# Tuning a nanobody against a bacterial epimerase/dehydratase

The target was an NAD dependent epimerase/dehydratase family protein from Gammaproteobacteria.

Target sequence: MRNVALITGACSGIGLATVDSLLASGATVIACDIMSPSNSLSTLWQANGIHFFQLDVENEAAIRATLTQIADEFASIDTLVNCAGISGWGGVSDIDMAQWQKVLSVNLTGSMLMCKYALPVMLAQGHGNIINVASIFGLEACDNNVAYNVSKGGIIQLTRSIAADYASCGIRCNSVAPGLIETAMTKDIALAPQLHEKFISWHLQGRAGRADEVASVIDFLASSAASFVNGQTIAVDGGFSAGRKFAAHPK

Starting nanobody, numbered sequentially rather than by an antibody scheme: EVKLVESGGGLVQPGGSLRLSCAASGFSIAVFTLGWYRQTPGKQRDLVADIDHVSFPEYGDSVKGRFTISRDNTKNTVYLQMNSLKPEDTAVYYCARIKRINGVKYAYWGQGTQVTVSS

This is the structural model for those sequences.
């Protein structure tokens, strides 16, 4: 059986690691991102048969057109991974409405729209699975982070809603909730190094995770090994959400 | 095997109506773009209307407002309701399923059904 996997936010971070993991597992990979891949990444993807569509997940008409092209070419969508997302800072009294709307539009509405246009294909197939990328901050709030927290909490309920509505139609929908994940440039470290170290220390394992550590859980959730896992959110966070150390212990 | 069978063509007076049907077999129409094209002798096939996997239609300019494309996934059938017919609508009407290979657009075609509009 052919496994056609569609990933948003595919050019960086968890999305890029997910492309790599699903390709290695034998999927036909379709990568989507608002940004085009670098020349080197584009060359690597072409050599490995990875298909790319530039796509803004805020643009419903573009999502519809892109999913139509994918359906017409590949005849199936077996896996959807919603990795597209942005950060946004600010508390309720301070946040600019444009920032609030932008974060919700990309993180929450964009994921919902991808599901909206992929589900008709999956329902016609009688099978499909969706993995959404939530966050530890969809499980517990981070201060000064209201739009992001709300958007990722919404992803958790979107996941449950899809499972509730479509499990009897052969659809599974799950989320991962990553903790702090290493990025290539570590911008946040340069801007707030003491806060970054403090954030790392709240992970029981005492370190940030790697993108491939999240991608491996996404790959598991996409596989037949997860056939009875539905509507769940799996924290991939080095223990961040599991408990508190009573006294800090340096590593 | 992909198979498309058109029906519902015939002779009609100007201003009349016809409903064309395209019964599909060998695949589920639910995931694909399907459409109606028409051809007069000596000319290439022109798009009349198509409808995508979420039932969003597009129409050729000459038929907008007069023709309606629809689909019934449970019957695996695509329809073309043709109202206010004109002699210029006389043609063989073909059902098509859009196929893409490496982004290039192709079609699987039915055998066609004749529509003739004359007094």

All structures and outcomes here were computed by comparing predicted complexes, and none was measured.

## Trial 1: F56D

The predicted binding verdict on F56D was a sharp decline. In the binder's CDR2 loop, F56 had rested against target R64, but the aspartate variant could not be placed reliably on the target. Aspartate can pair with arginine, yet here charge apparently could not replace a broad ring. The starting design remained the running best.

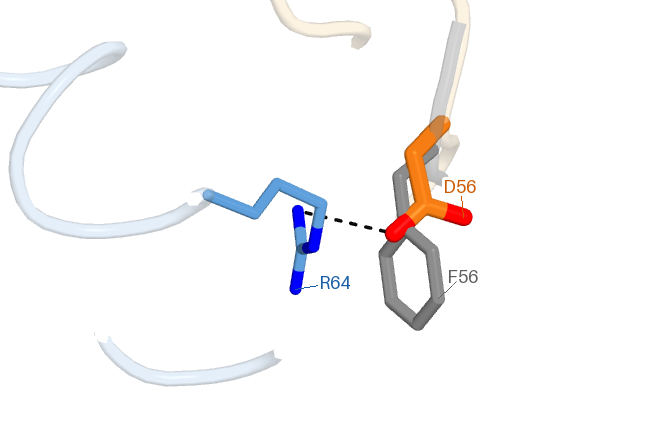
F56D beside target R64, with the old side chain in gray, the new one in orange and the target in blue. In every panel, a dashed line is a polar contact in that particular model; the text follows the consensus of the predictions, so the two can differ.

## Trial 2: H53N

For H53N, the predicted outcome was a loss of affinity. This CDR2 histidine had touched target L67 and T68 and hydrogen-bonded to T68 and the backbone of Y117. Asparagine left the binding position uncertain and was dropped. It can still form hydrogen bonds, so the ring's reach and surface may have been what was missed.

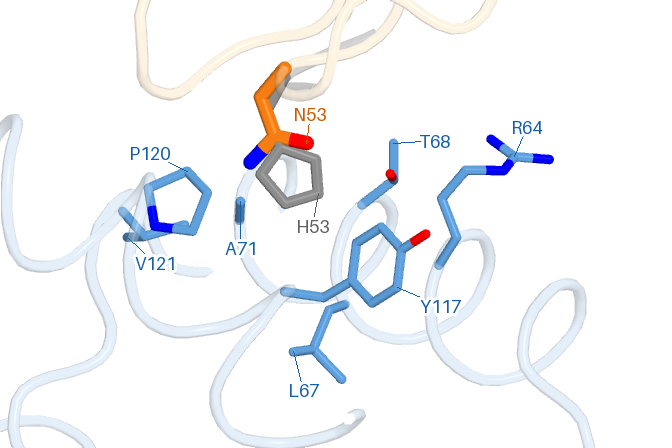
H53N among target R64, L67, T68, A71, Y117, P120 and V121.

## Trial 3: T33K

What T33K did, basically, was slash predicted binding. T33, in CDR1, had held target D72 through both backbone and side-chain hydrogen bonds. No dependable complex emerged with lysine, which is probably too long for such close pairing despite its complementary charge. Threonine stayed.

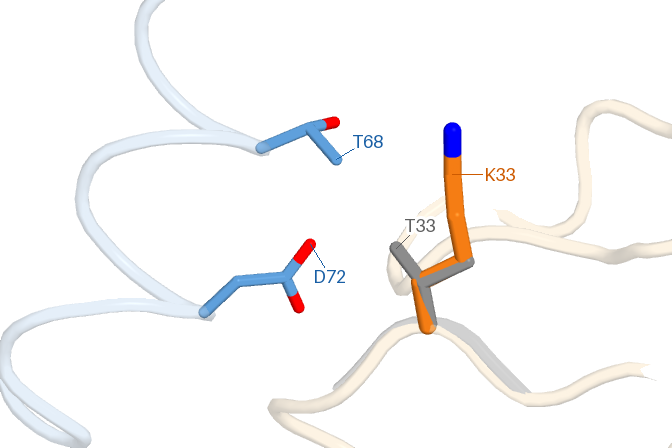
T33K laid onto the earlier design's pose, with target T68 and D72.

## Trial 4: S55G

Introduced into the running best, S55G produced a large loss in modelled binding and was discarded. Binder S55 had no consistent partner on the target, so contacts do not explain the result. Glycine may have loosened CDR2 between two residues that did touch the target, V54 and F56.

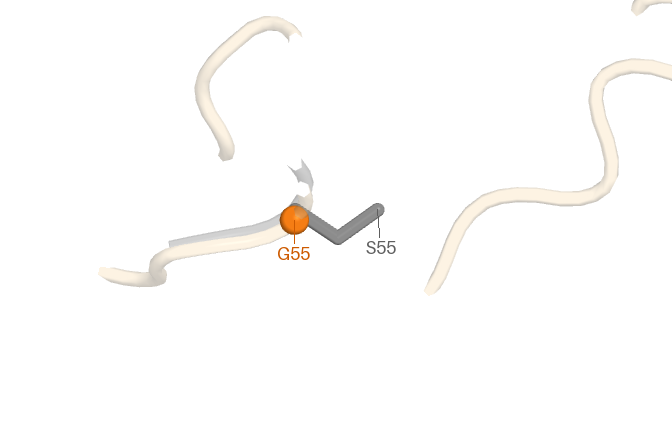
S55G, with no target residue near enough to be drawn.

## Trial 5: N102S

Carrying N102S, the binder formed a predicted interaction far weaker than that of the running best. N102, in CDR3, had made a backbone hydrogen bond to target E73, whereas the variant had no clear placement. Serine offers the same backbone groups, so asparagine, which was kept, may help shape the loop.

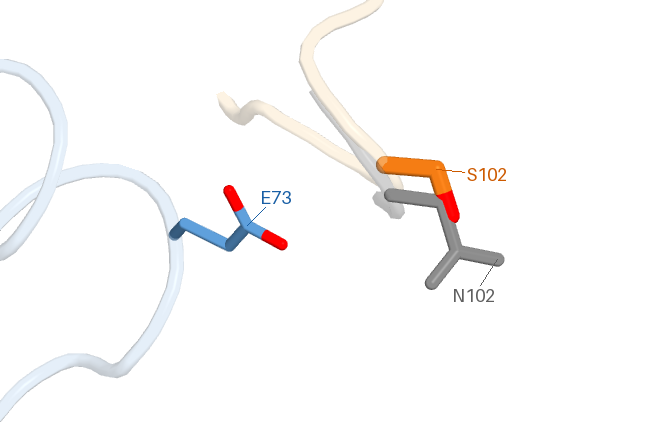
N102S next to target E73.

## Trial 6: F56P

With F56P in the binder, computed binding worsened. The ring that had lain against target R64 was gone, and the complex became uncertain. Proline cost less than aspartate had, but its small ring and restricted backbone seemed a poor replacement for phenylalanine, and it was not adopted.

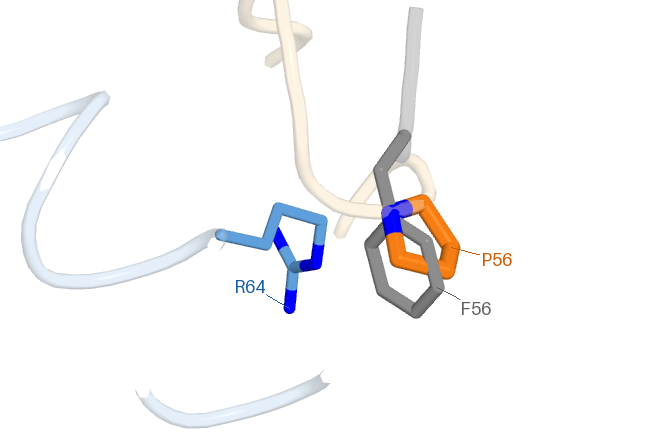
F56P overlaid on the earlier design's pose, beside target R64.

## Trial 7: I98T

The prediction for I98T was a steep loss of affinity. I98, in CDR3, had pressed against target D72, and the threonine variant found no convincing fit. Threonine is similarly branched but smaller and more polar, which suggests that isoleucine's bulk was useful even beside an acid. I98 was retained.

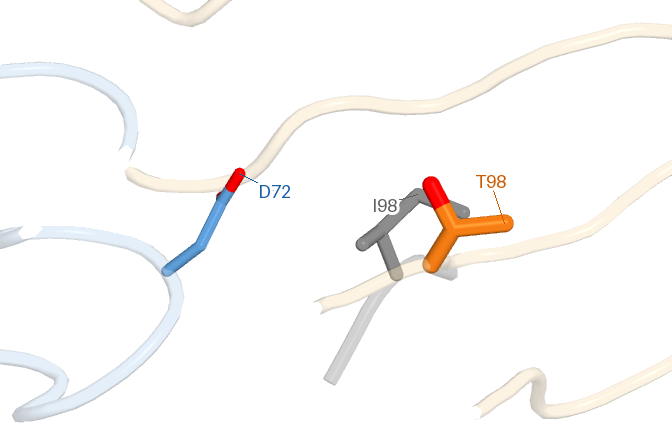
I98T beside target D72.

## Trial 8: F56A

What F56A did was greatly reduce expected binding. Alanine removed the ring that had met target R64, leaving no trustworthy arrangement of the two proteins. Because it adds neither a charge nor a backbone constraint, this rejected substitution pointed more directly to the ring's own contribution.

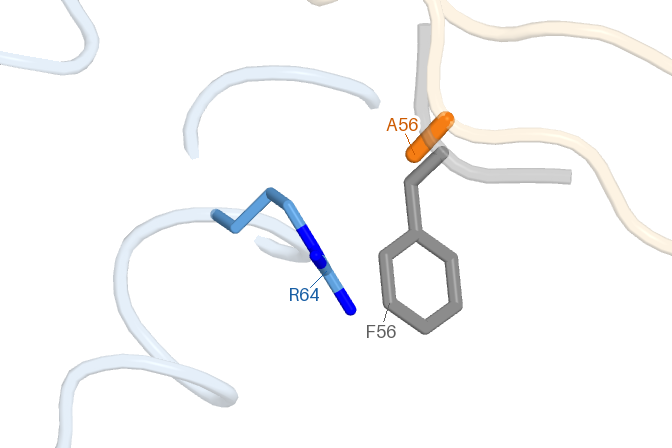
F56A next to target R64.

## Trial 9: R100K

Placed in the running best, R100K produced a large drop in predicted binding and was set aside. R100, in CDR3, had lain across target Q69, D72 and E73, while lysine's contacts could not be assigned. Both residues are positive, so arginine's broad, flat tip may have mattered more than its charge.

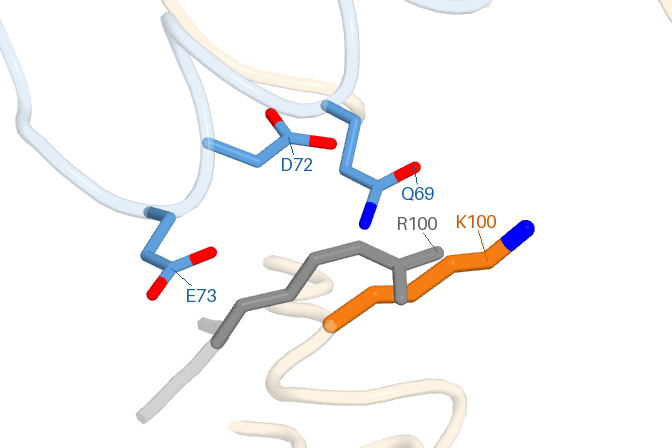
R100K with target Q69, D72 and E73.

## Trial 10: D52P

With D52P, the binder's modelled interaction was much weaker than that of the running best. D52, in CDR2, had formed a salt bridge with target R64 and touched T68. Proline cannot make that bridge and may also distort the backbone, and either could explain the variant's uncertain placement. Aspartate stayed.

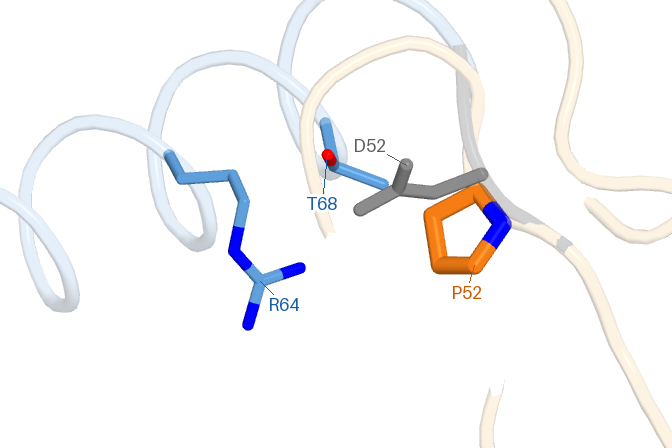
D52P laid onto the earlier design's pose, with target R64 and T68.

## Trial 11: F32E

The computed verdict on F32E was much poorer binding. F32, in CDR1, had leaned on target D72 and A75. Glutamate gave no reliable complex and was rejected. It plausibly both removed packing surface and brought a repelling negative charge near D72.

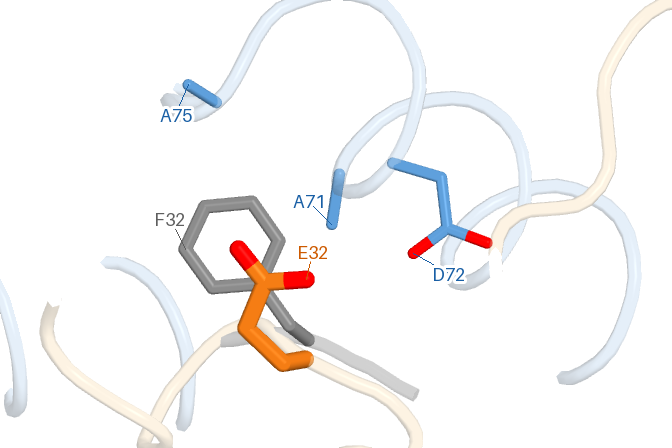
F32E near target A71, D72 and A75.

## Trial 12: F32Y

For F32Y, the predicted outcome was a large loss of affinity. Tyrosine preserved the ring that had met target D72 and A75, yet the binder's position became unclear. The added hydroxyl may have lacked room or a partner, though the contacts do not settle this. F32 was kept.

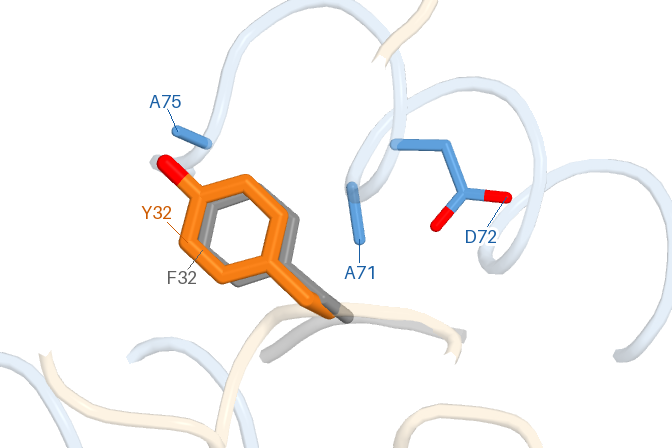
F32Y near target A71, D72 and A75.

## Trial 13: I98K

In essence, I98K reduced predicted binding, though less severely than I98T. Lysine could in principle have turned isoleucine's contact with target D72 into a salt bridge, but no dependable structure supported that. Its long carbon chain or its charge may have partly compensated for lost packing. The starting design was still the running best.

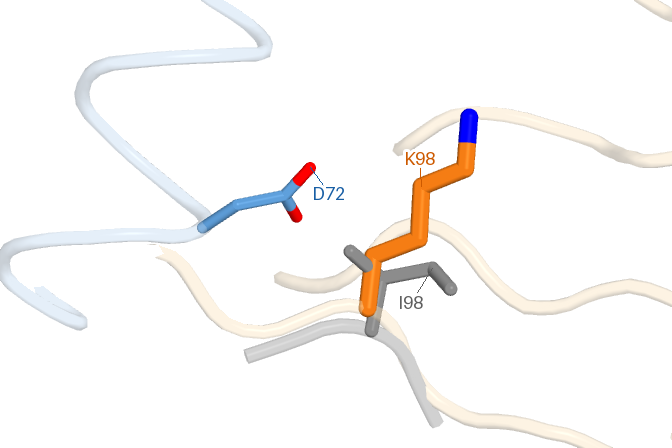
I98K beside target D72.

## Trial 14: R100Y

Introduced into the running best, R100Y produced a gain in predicted binding. Tyrosine covered the same target residues as arginine, Q69, D72 and E73, although binder G103 lost its backbone hydrogen bond to E73. Together with R100K, this suggested that the patch rewards a flat packing surface and, despite its acids, needs no positive charge. The R100Y design became the running best.

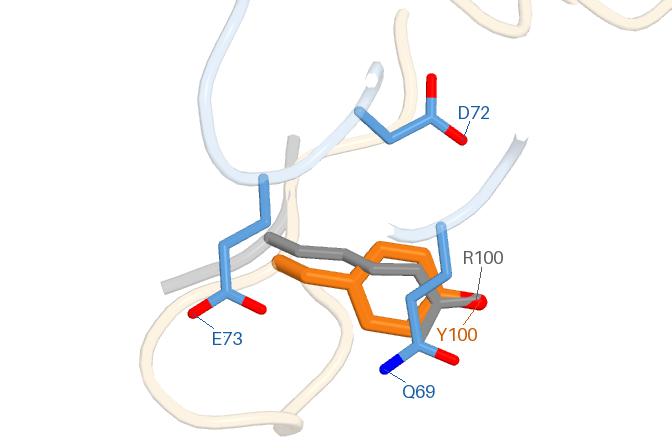
R100Y with target Q69, D72 and E73.

## Trial 15: D52R

Carrying D52R, the binder was predicted to hold the target far more weakly than the running best did. The acid that had paired with target R64 became a bulky positive residue, and no clear complex emerged. As with proline, losing the salt bridge was a likely cause, perhaps compounded here by repulsion. The substitution was dropped.

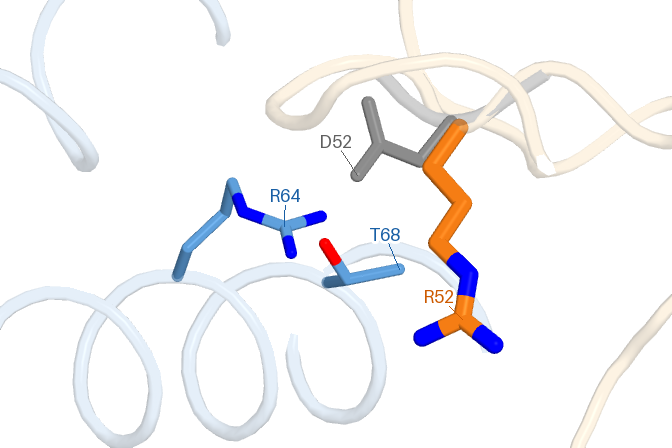
D52R overlaid on the earlier design's pose, with target R64 and T68.

## Trial 16: H53Y

The modelled binding verdict on H53Y was an improvement. In the running best, histidine had touched target L67, T68 and V121. Tyrosine kept those contacts and the hydrogen bond to the target's Y117 backbone, added contact with P120, and gave up the hydrogen bond to T68.

A larger ring seemed to suit this mostly nonpolar patch, consistent with the smaller asparagine faring worse. H53Y joined R100Y in the running best.

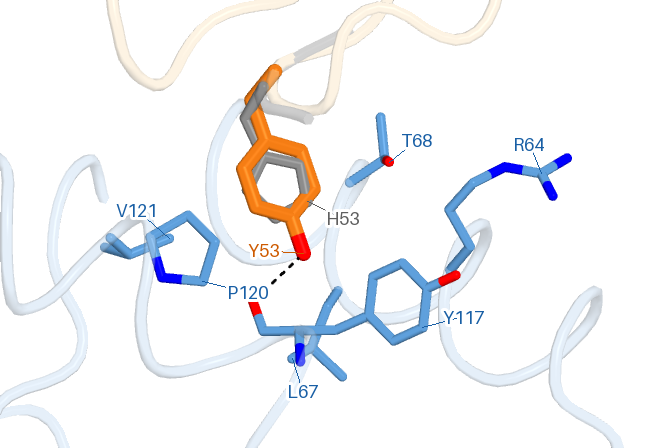
H53Y among target R64, L67, T68, Y117, P120 and V121.

## Trial 17: G103E

For G103E, the computed outcome was a loss of affinity. G103, in CDR3, had only grazed target Q69 and E73. Glutamate brushed these and the target's F52 and F53 without gaining a firm contact. Repulsion from E73 or the loss of glycine's flexibility may have been responsible, and glycine stayed.

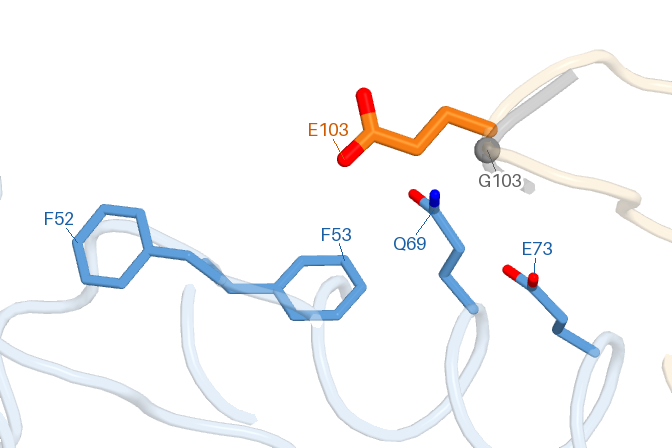
G103E with target F52, F53, Q69 and E73.

## What this target wants from a binder

The best design overall was H53Y/R100Y. Its predicted binding was far better than that of the starting nanobody, with moderate confidence in the modelled interface.

Final sequence: EVKLVESGGGLVQPGGSLRLSCAASGFSIAVFTLGWYRQTPGKQRDLVADIDYVSFPEYGDSVKGRFTISRDNTKNTVYLQMNSLKPEDTAVYYCARIKYINGVKYAYWGQGTQVTVSS

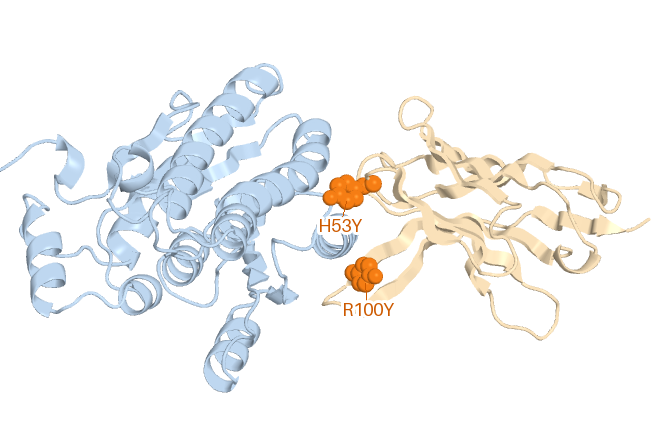
The whole final complex, with the target in pale blue, the binder in pale orange and the H53Y/R100Y side chains as orange spheres.

The predictions favor broad side chains laid over a largely helical site. Tyrosine was the best residue tried at binder position 53, against target L67, T68, P120 and V121, and at position 100, against target Q69, D72 and E73. Phenylalanine was preferred at binder position 56, against target R64, and at position 32, against target D72 and A75, where even tyrosine fared badly.

They also favor keeping the polar anchors: binder D52 for its salt bridge to target R64 and, in the final design, a hydrogen bond to T68; the compact T33 for target D72; and N102 for target E73. Binder I98 supplied nonpolar packing, as did the untested V31 and V54.

The predictions argue against shrinking the contact residues, or disturbing binder S55 and G103, which may support loop shape. They also discourage choosing residues by charge alone: aspartate at binder position 56 and lysine at 33, 98 or 100 each looked complementary to the nearby target residues, and each lowered predicted binding.